The target was a CHRD domain-containing protein from Oxalobacteraceae.

Target sequence: MKRALTVFALAASTLVAATSQAAPVYYRAVASGPAEDIPNGSPGSSVAAFEIDDLTLRAEVPFRDLSSPTISAHIHCCTVDAFRGVAPVAIPFLDFPLQVTAGMYSAAFDLGDPAVYDPDFLAANGGTPQLASGALINAFNGNQAYVNIHSTAYPGGEIRGFAVAAPIPEPATWAMMGLGLGMLALLAQRRFTPRPRLAK

Starting antibody Fv, numbered sequentially along each chain: VH: QITLKESGPTLVKPTQTLTLTCTFSGFSLNGEDAVVSWIRQPPGKALEWLASIYYNDLAFYNPSLKSRLTVTKDTSKNQVVLTMTNMDPVDTATYYCAREDDKGLAYWGQGTLVTVSS VL: DIQMTQSPSSLSTSVGDRVTITCRASQDIIKFLAWYQQKPGKAPKLLIYDASKLQSGVASRFSGSGSGTDFTFTISSLQPEDVATYFCQQLKTGYNTFGQGTKLEIK

Structure prediction before any mutation:
């Protein structure tokens, strides 16, 4: 009797765990110059979309009307307070379009892979992707992580936006995002393959 | 407290390669704010921007000198290295490294005079 | 690349006078211009950023104005310690060139 109840309880626990992992979480970040830690008058904008599905972070970062050419972009984490302050780089956008004032960035990050994190962020968060992903996801949910686009005139950041939980999009919107991300990634590869020489 | 200091030879012969090192503290080249620039000034003359380097190794070079310049960084040592080939007496100048932010070059090293002569 | 042309190349004036230095960019740099003061034997000091914003710890007699291609630096009342060379620099393109400088002296 006691052994049969234990086996049934373990099976029930397994089923509950599986159902708790079914839903991705969506975020939006409205990036602007006024949202920078030291506000600026940049006309640049981005409405970035993020999806966290278990340990997969997907990003869609359209941007336009920057005052100066791009030099980098990242997710920064983790500010002490929601919607304010500064934080170091957490996830660099290594293939982000450079030397442009408008474009599109699409990527997927395996948050279980230590290589997706800035090394200092990884070290500061226990040195493992398990601990770093937990810190990052908590900050997304706490409005303590932001996307930042840096440019030649604003090396500290031209525009930024904190991640905010977003409603689940309609099914047709999902299909458009998937098609749009794939199409833009292919087009971006063709347009951005010739790059400035990197300093050695 | 942000500081930068230039180091390297003070006397170089014509045709030799100059290598200067900028050692800094109080910030990191981890990408957030890490832009280091090299500027030179011949005695009694104007400032001349040479090169800038970002945390992601993106570098910008003065177009008139680009074939002679290389800038690299070593994040583990908090150093940026400038290499300038085929030195000539007209390259005699004080060489500065500086940290750039959104305001411009707010932090400068003291400079090092490099004399190019036989 | 963007060339920066300063005027005048030198200026001699009296304590208490208003000083005006101009800087012209060969292309539109919006407001991405800085002004520096350099005293003999010293590294340059940032005075003005974003064409018109005063750096922390800089005296209020220093000011800047302009946008686009034409910029002006002003000392409202010249003091003896303001004897220096002044430089503009564009910061829009990453090819951050300087003007040729303006040497300021007291008569």
């Amino acid at each position: 009797m006691k052994r049969a109840l234990t086996v049934f309880a373990l099976a029930a626990s397994t089923l509950v765990a599986a159902t708790s992992q079914a839903a991705p979480v969506y975020y939006r970040a409205v990036a602007s110059g006024p949202a920078e830690d030291i506000p600026n008058g940049s006309p640049g904008s981005s409405v970035a979309a993020f999806e966290i599905d278990d340990l997969t972070l997907r990003a869609e970062v359209p941007f336009r009307d920057l005052s100066s050419p791009t030099i980098s972009a990242h997710i920064h984490c983790c500010t002490v307070d929601a919607f304010r302050g500064v934080a170091p780089v957490a996830i660099p956008f290594l293939d982000f379009p450079l030397q442009v004032t408008a474009g599109m960035y699409s990527a997927a990050f395996d948050l279980g892979d230590p290589a997706v994190y800035d090394p200092d962020f990884l070290a500061a968060n226990g040195g493992t992707p398990q601990l770093a992903s937990g810190a990052l996801i908590n900050a997304f949910n706490g409005n303590q992580a932001y996307v930042n686009i840096h440019s030649t005139a604003y090396p500290g950041g031209e525009i930024r936006g904190f991640a905010v939980a977003a409603p689940i999009p309609e099914p047709a919107t999902w299909a458009m995002m998937g098609l749009g991300l794939g199409m833009l990634a292919l087009l971006a590869q063709r347009r951005f393959t010739p790059r400035p020489r990197l300093a050695k | 407290q942000i500081t930068l200091k230039e180091s390297g030879p003070t006397l170089v012969k014509p045709t030799q390669t100059l290598t200067l090192t900028c050692t800094f503290s109080g910030f990191s080249l981890n990408g957030e704010d890490a832009v280091v620039s090299w500027i030179r000034q011949p005695p009694g003359k104007a400032l001349e921007w040479l090169a800038s380097i970002y945390y992601n190794d993106l570098a910008f070079y003065n177009p008139s000198l680009k074939s002679r310049l290389t800038v690299t960084k070593d994040t583990s040592k908090n150093q940026v290295v400038l290499t300038m080939t085929n030195m000539d007496p007209v390259d005699t100048a004080t060489y500065y490294c500086a940290r750039e932010d959104d305001k411009g070059l707010a932090y400068w090293g003291q400079g090092t005079l490099v004399t190019v002569s036989s | 690349d963007i060339q920066m042309t300063q005027s005048p190349s030198s200026l001699s004036t009296s304590v208490g006078d208003r000083v005006t230095i101009t800087c012209r960019a060969s292309q539109d740099i919006i407001k991405f211009l800085a002004w520096y003061q350099q005293k003999p034997g010293k590294a340059p000091k940032l005075l003005i950023y974003d064409a018109s914003k005063l750096q922390s710890g800089v005296a209020s007699r220093f000011s800047g104005s302009g946008s686009g291609t034409d910029f002006t630096f002003t000392i409202s009342s010249l003091q003896p310690e303001d004897v220096a060379t002044y430089f503009c620099q564009q910061l829009k393109t990453g090819y951050n060139t300087f003007g040729q400088g303006t040497k300021l002296e007291i008569k």

Every structure and binding outcome described here came from computation, with nothing measured in the laboratory.

The first candidate carried heavy-chain Y55→L and L58→W, and its predicted affinity was much lower than the starting design's. In CDR-H2, Y55 had rested against target H74 and hydrogen-bonded to it, while L58 had touched target I71. Leucine cannot make that hydrogen bond, and tryptophan needs extra room. Either could have mattered, but the candidate could not be placed reliably on the target, so the starting design remained the incumbent.

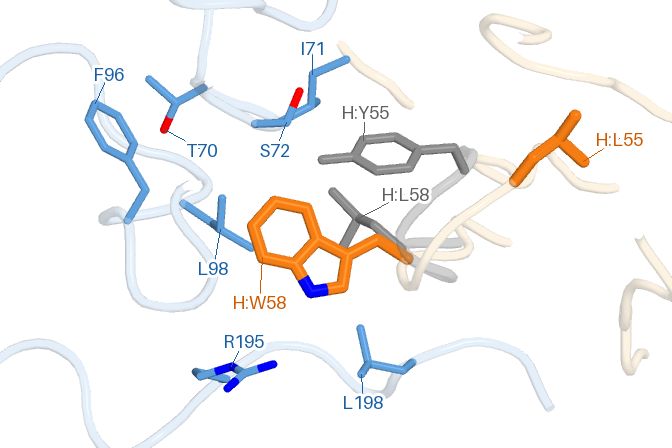
Heavy-chain Y55→L and L58→W overlaid on the earlier pose near target I71 and S72, with old side chains gray, new ones orange and target residues blue. Throughout, dashed lines are the polar contacts of just the one model drawn; the text counts only contacts that most of the models share.

With heavy-chain N30→W and D57→M, computed binding went down sharply. N30 in CDR-H1 had only grazed target D118 and D120, and D57 in CDR-H2 had no regular partner. No dependable complex emerged with the larger, more hydrophobic side chains, a loss that the sparse original contacts did not explain.

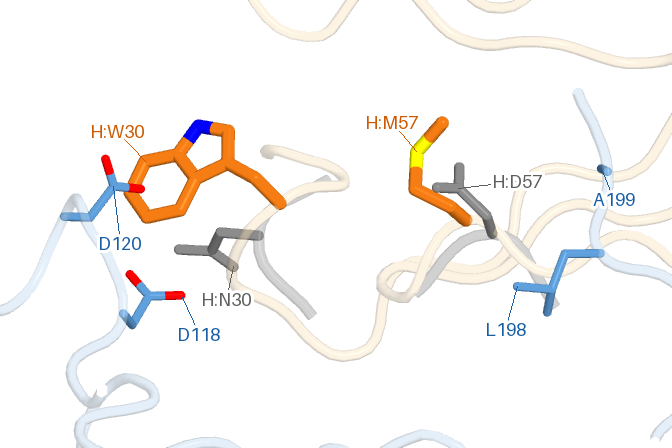
Heavy-chain N30→W and D57→M overlaid on the earlier pose, with target D118, D120, L198 and A199.

Pairing heavy-chain N30→H with light-chain F32→S gave a candidate that ranked far worse. Light-chain F32, in CDR-L1, had lain against target S67, A153 and Y154, and afterward the binding geometry was uncertain. Small, polar serine probably could not cover the same surface as the ring, although the heavy-chain replacement may have contributed.

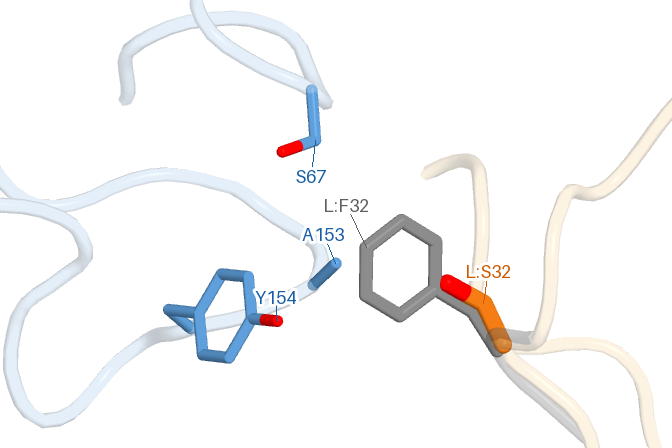
Light-chain F32→S overlaid on the earlier pose beside target S67, A153 and Y154.

Next came heavy-chain Y54→L, Y55→T and D102→N, and predicted affinity was far lower. The tyrosines had met target I71 and H74, respectively, while D102 in CDR-H3 had touched target Y154 and hydrogen-bonded to the backbone of G156. The candidate had no reliable placement. Removing neighboring aromatic rings was a plausible cause, but their effect could not be separated from that of D102→N.

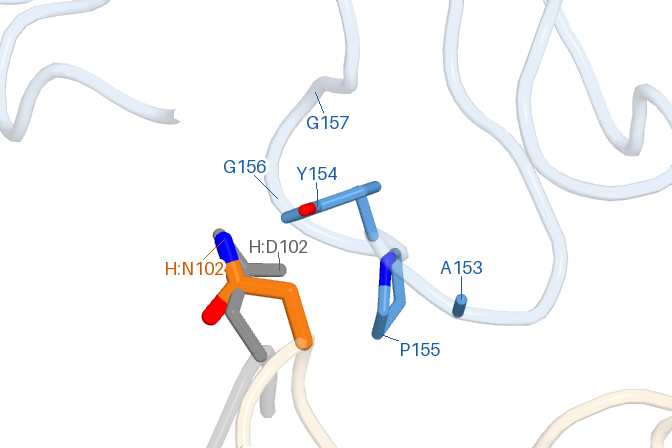
Heavy-chain D102→N overlaid on the earlier pose beside target A153 through G157.

A candidate combining heavy-chain N30→Y with light-chain F32→L and S52→T ranked worse. Light-chain L32 still met target S67, A153 and Y154, light-chain position 52 stayed out of contact, and heavy-chain Y30 merely brushed target D120. Elsewhere, light-chain K53 gained a hydrogen bond to the backbone of target P39, but heavy-chain Y55 and F60 lost their packing against target H74 and I71, respectively. That loosening of CDR-H2 may have outweighed the gains.

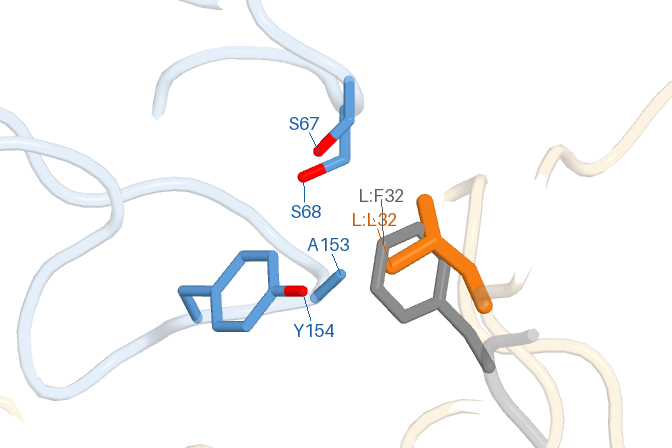
Light-chain F32→L with target S67, S68, A153 and Y154.

Light-chain L91→S and T93→G, both in CDR-L3, sent computed binding steeply down. Both original residues had lightly touched target T152, with L91 also near A153, and their replacement left no convincing bound arrangement. Such faint contacts did not account for the drop, though the smaller residues may have supported the loop's shape less well.

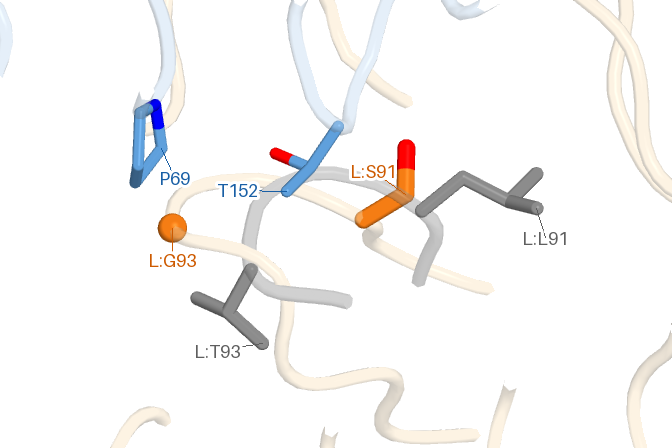
Light-chain L91→S and T93→G with target P69 and T152.

With heavy-chain D101→T and K103→R in CDR-H3, predicted affinity was higher, and this candidate became the incumbent. T101 grazed target P155 just as aspartate had, and R103, like the lysine before it, had no persistent partner. The pair removed a negative charge and kept a positive one, but the contacts offered no explanation for the gain.

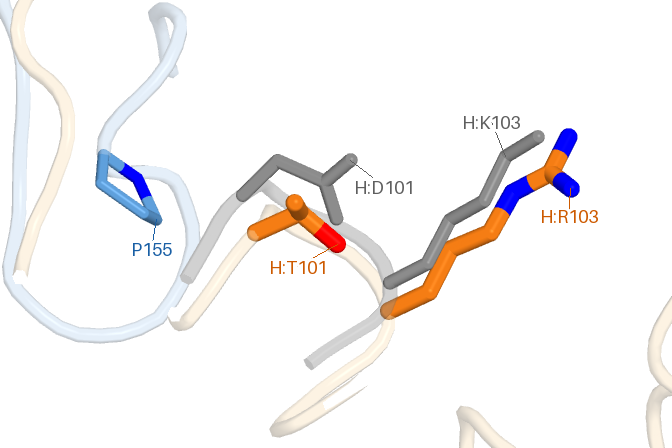
Heavy-chain D101→T and K103→R with target P155.

Heavy-chain Y54→F and T101→A, made on that new incumbent, were expected to give a weaker binder. F54 kept its contact with target I71 and reached T152 and P155 as well, while A101 lost the light touch on P155. Heavy-chain R103 picked up target A153, but heavy-chain D102 let go of target Y154 and G156, and heavy-chain Y55 lost its packing on target S72. The added contacts apparently did not make up for the losses at neighboring positions.

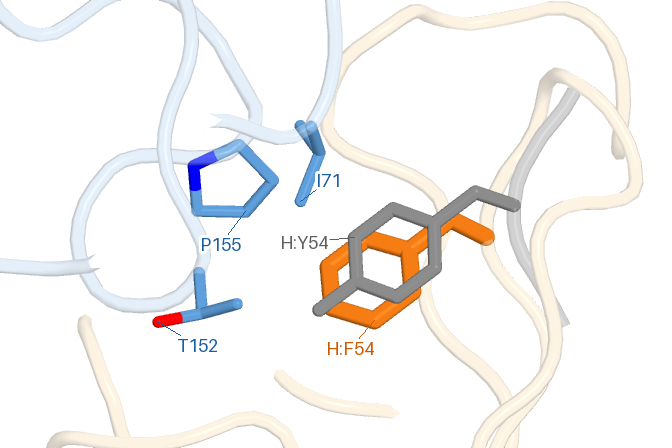
Heavy-chain Y54→F with target I71, T152 and P155.

The following candidate joined heavy-chain D102→N to light-chain I30→N and T93→N, and it ranked better. Heavy-chain N102 kept the contacts with target Y154 and G156, added packing against G156, and formed a hydrogen bond to the backbone of G157. An amide can both donate and accept hydrogen bonds, which may suit exposed backbone better than a carboxylate does. Light-chain N30 gave up isoleucine's contact with target S67, and light-chain N93 stayed at the fringe near target T152. No single replacement could be credited, and all three were carried forward, including one that had earlier been part of a much poorer candidate.

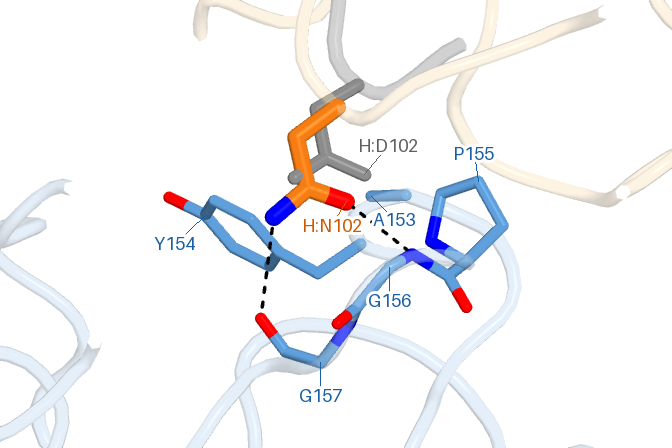
Heavy-chain D102→N with target Y154, G156 and G157.

Computed binding went down with heavy-chain N30→S and G31→T. S30 formed a hydrogen bond to target D120, which asparagine had only skimmed, and T31 also leaned on D120. However, the backbone-to-backbone hydrogen bond between heavy-chain G31 and target V89 disappeared. Glycine can adopt conformations that are difficult for branched threonine, and that bond may have required one.

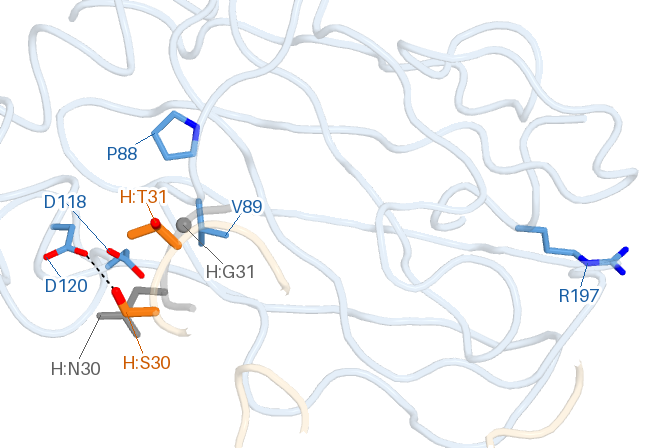
Heavy-chain N30→S and G31→T with target V89, D118 and D120.

Heavy-chain N102→Y together with light-chain F32→I ranked far worse. The antibody shifted on the target, and heavy-chain Y102 met target I38 in place of Y154 and the backbone of G156 and G157. Light-chain I32 retained target A153 but lost S67 and Y154. Both replacements thus gave up contact with the same target loop, which probably contributed to the large loss.

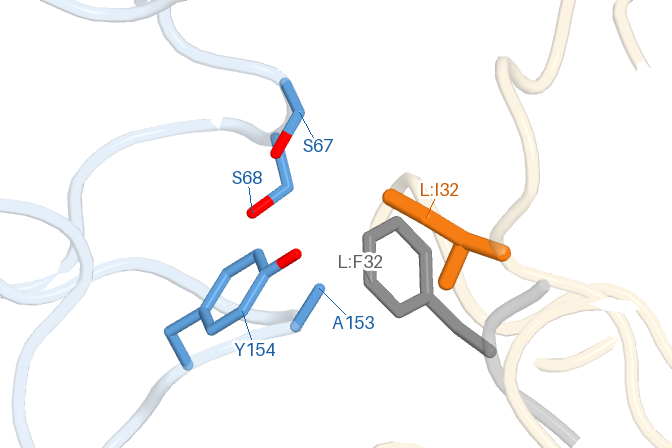
Light-chain F32→I with target S67, S68, A153 and Y154.

After heavy-chain E32→F and T101→L, predicted affinity was higher. E32 in CDR-H1 had hydrogen-bonded to target H76 in the starting design but had no steady partner by this stage. F32 settled against target H74, H76, V89 and H150, where a flat, nonpolar ring plausibly suited the histidine rings and the valine. The binding orientation also moved, bringing heavy-chain Y55 onto target I71 and heavy-chain F60 onto target Q99. Heavy-chain L101 made no lasting contact, so the structure pointed toward phenylalanine without isolating its effect. Both replacements entered the incumbent.

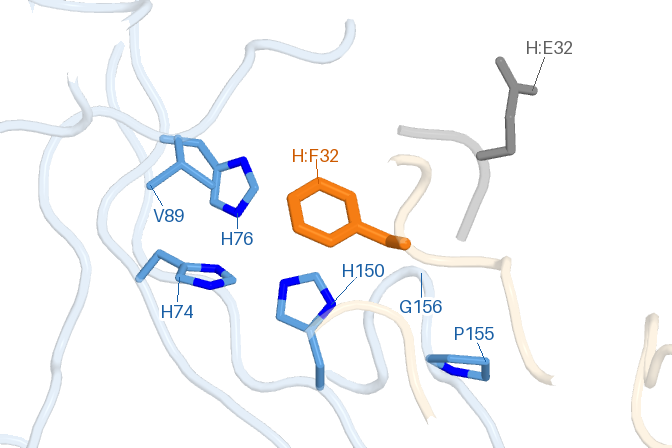
Heavy-chain E32→F near target H74, H76, V89 and H150, with the old binder overlaid on the new pose.

A candidate bearing heavy-chain F32→Y and R103→L was expected to be a much weaker binder. In the incumbent, F32 occupied the target's histidine cluster, and R103 now lay against target A153 and Y154 and hydrogen-bonded to the A153 backbone. Leucine's side chain cannot supply such a bond, and tyrosine's hydroxyl might have fitted the cluster poorly. With no trustworthy complex to inspect, both explanations stayed open.

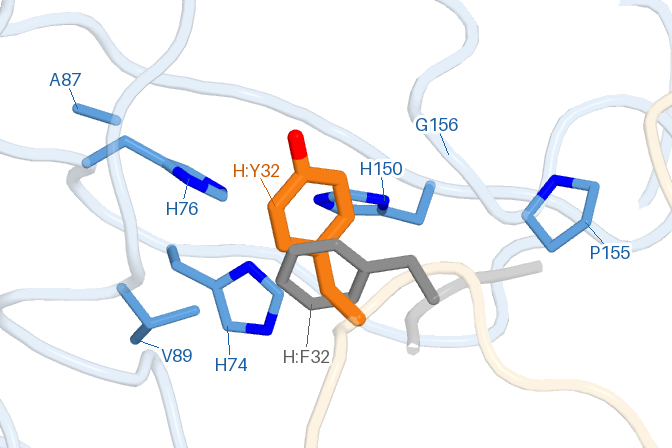
Heavy-chain F32→Y with target H74, H76, V89 and H150.

Predicted affinity was much lower for heavy-chain Y54→P and E100→D. Y54 had by now spanned target I71, T152 and P155, whereas E100 in CDR-H3 had only brushed T152. The new contacts could not be established. Proline removes the aromatic surface and constrains the backbone, making it the likelier cause, though the shorter acid was not tested alone.

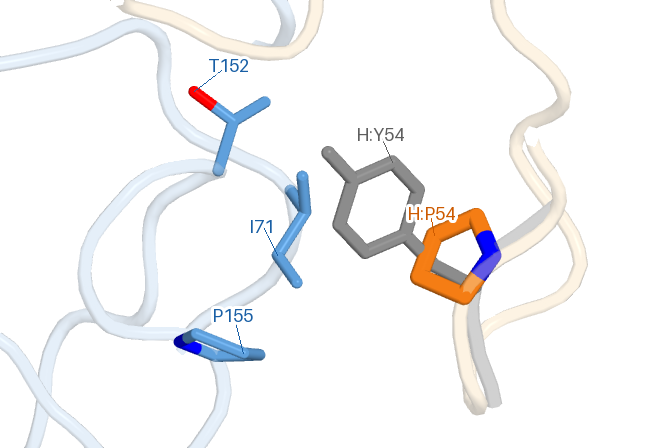
Heavy-chain Y54→P overlaid on the earlier pose beside target I71, T152 and P155.

When heavy-chain Y54→S accompanied light-chain F32→D and N93→D, computed binding went far down. These replacements removed the rings facing target I71, T152 and P155 on one side and S67, A153 and Y154 on the other, while light-chain N93 had been only marginally involved. No well-defined binding mode remained. Lost aromatic packing and the cost of drawing new charges out of water could both have played a part.

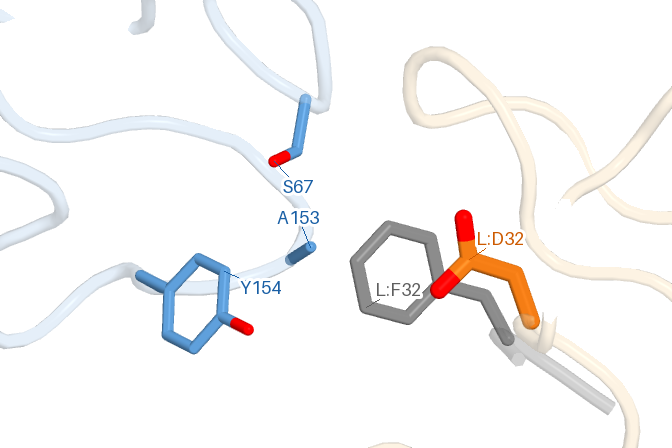
Light-chain F32→D overlaid on the earlier pose beside target S67, A153 and Y154.

Heavy-chain F32→E and F60→P, combined with light-chain F32→I, ranked worse. Heavy-chain E32 hydrogen-bonded to target H74 and touched H150, but did not reach H76 or V89. Heavy-chain P60 lost phenylalanine's contacts with target I71, Q99 and T152, and light-chain I32 held only target A153. The new hydrogen bond seemed insufficient to offset thinner packing across the interface.

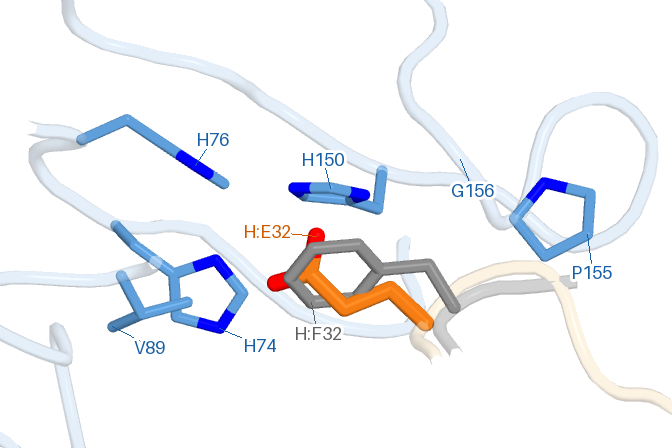
Heavy-chain F32→E with target H74, H76, V89 and H150.

With heavy-chain F32→D and R103→N, the candidate was expected to be a far weaker binder. D32 touched only H150 of the target's histidine cluster. N103 preserved the hydrogen bond to the backbone of target A153 but no longer reached Y154, and heavy-chain Y55 slipped off target I71. The shorter polar side chains probably covered too little of the target, even with that bond intact.

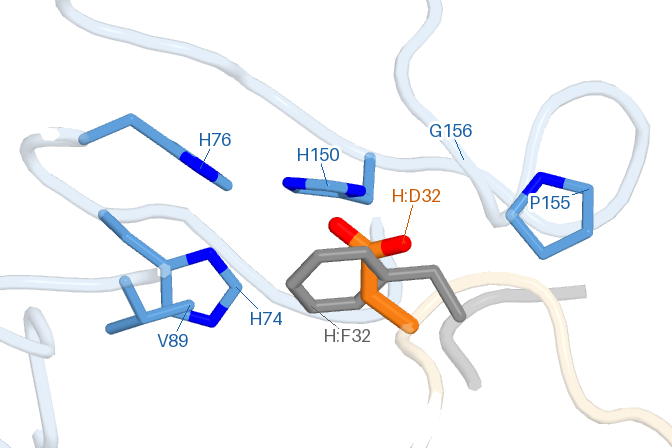
Heavy-chain F32→D with target H74, H76, V89 and H150.

The best design overall was the incumbent established by heavy-chain E32→F and T101→L. It ranked far better than the starting design, and its interface was predicted with confidence. Relative to the start, it carried heavy-chain E32→F, D101→L, D102→N and K103→R, plus light-chain I30→N and T93→N.

Final sequence: VH: QITLKESGPTLVKPTQTLTLTCTFSGFSLNGFDAVVSWIRQPPGKALEWLASIYYNDLAFYNPSLKSRLTVTKDTSKNQVVLTMTNMDPVDTATYYCARELNRGLAYWGQGTLVTVSS VL: DIQMTQSPSSLSTSVGDRVTITCRASQDINKFLAWYQQKPGKAPKLLIYDASKLQSGVASRFSGSGSGTDFTFTISSLQPEDVATYFCQQLKNGYNTFGQGTKLEIK

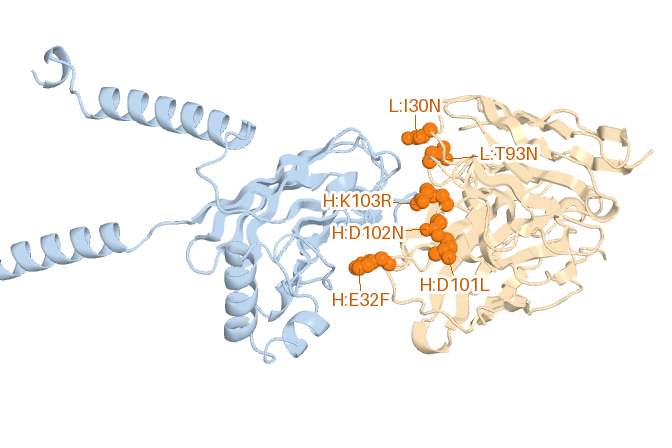
The whole final complex, with the target pale blue, the binder pale orange and side chains that differ from the start as orange spheres.

Against this target, the predictions favored broad aromatic packing supported by hydrogen bonds to backbone. Phenylalanine at heavy-chain position 32 covered target H74, H76, V89 and H150. Heavy-chain Y54, Y55, L58 and F60 gathered aromatic and hydrophobic surface around target I71, while heavy-chain Y55 hydrogen-bonded to target S72 and H74, and heavy-chain N56 to the backbone of target I71. Heavy-chain V35 met target P155. Light-chain F32 lay across target S67, A153 and Y154, and light-chain K92 bonded to the backbone of target S67.

In CDR-H3, the favored design had a long hydrogen-bond donor, heavy-chain R103, reaching target A153 and Y154. Uncharged residues at heavy-chain positions 101 and 102 came with higher predicted affinity, although neither was among the final design's main contacts.

The predictions disfavored candidates that stripped the rings from heavy-chain Y54, Y55 or F60 or light-chain F32, exchanged heavy-chain F32 for an acid or tyrosine, or shortened heavy-chain R103. Changes at heavy-chain N30 and G31, or small residues at light-chain positions 91 and 93, also accompanied lower predicted affinity. Because every candidate carried several replacements, each of these single-position preferences remained an inference.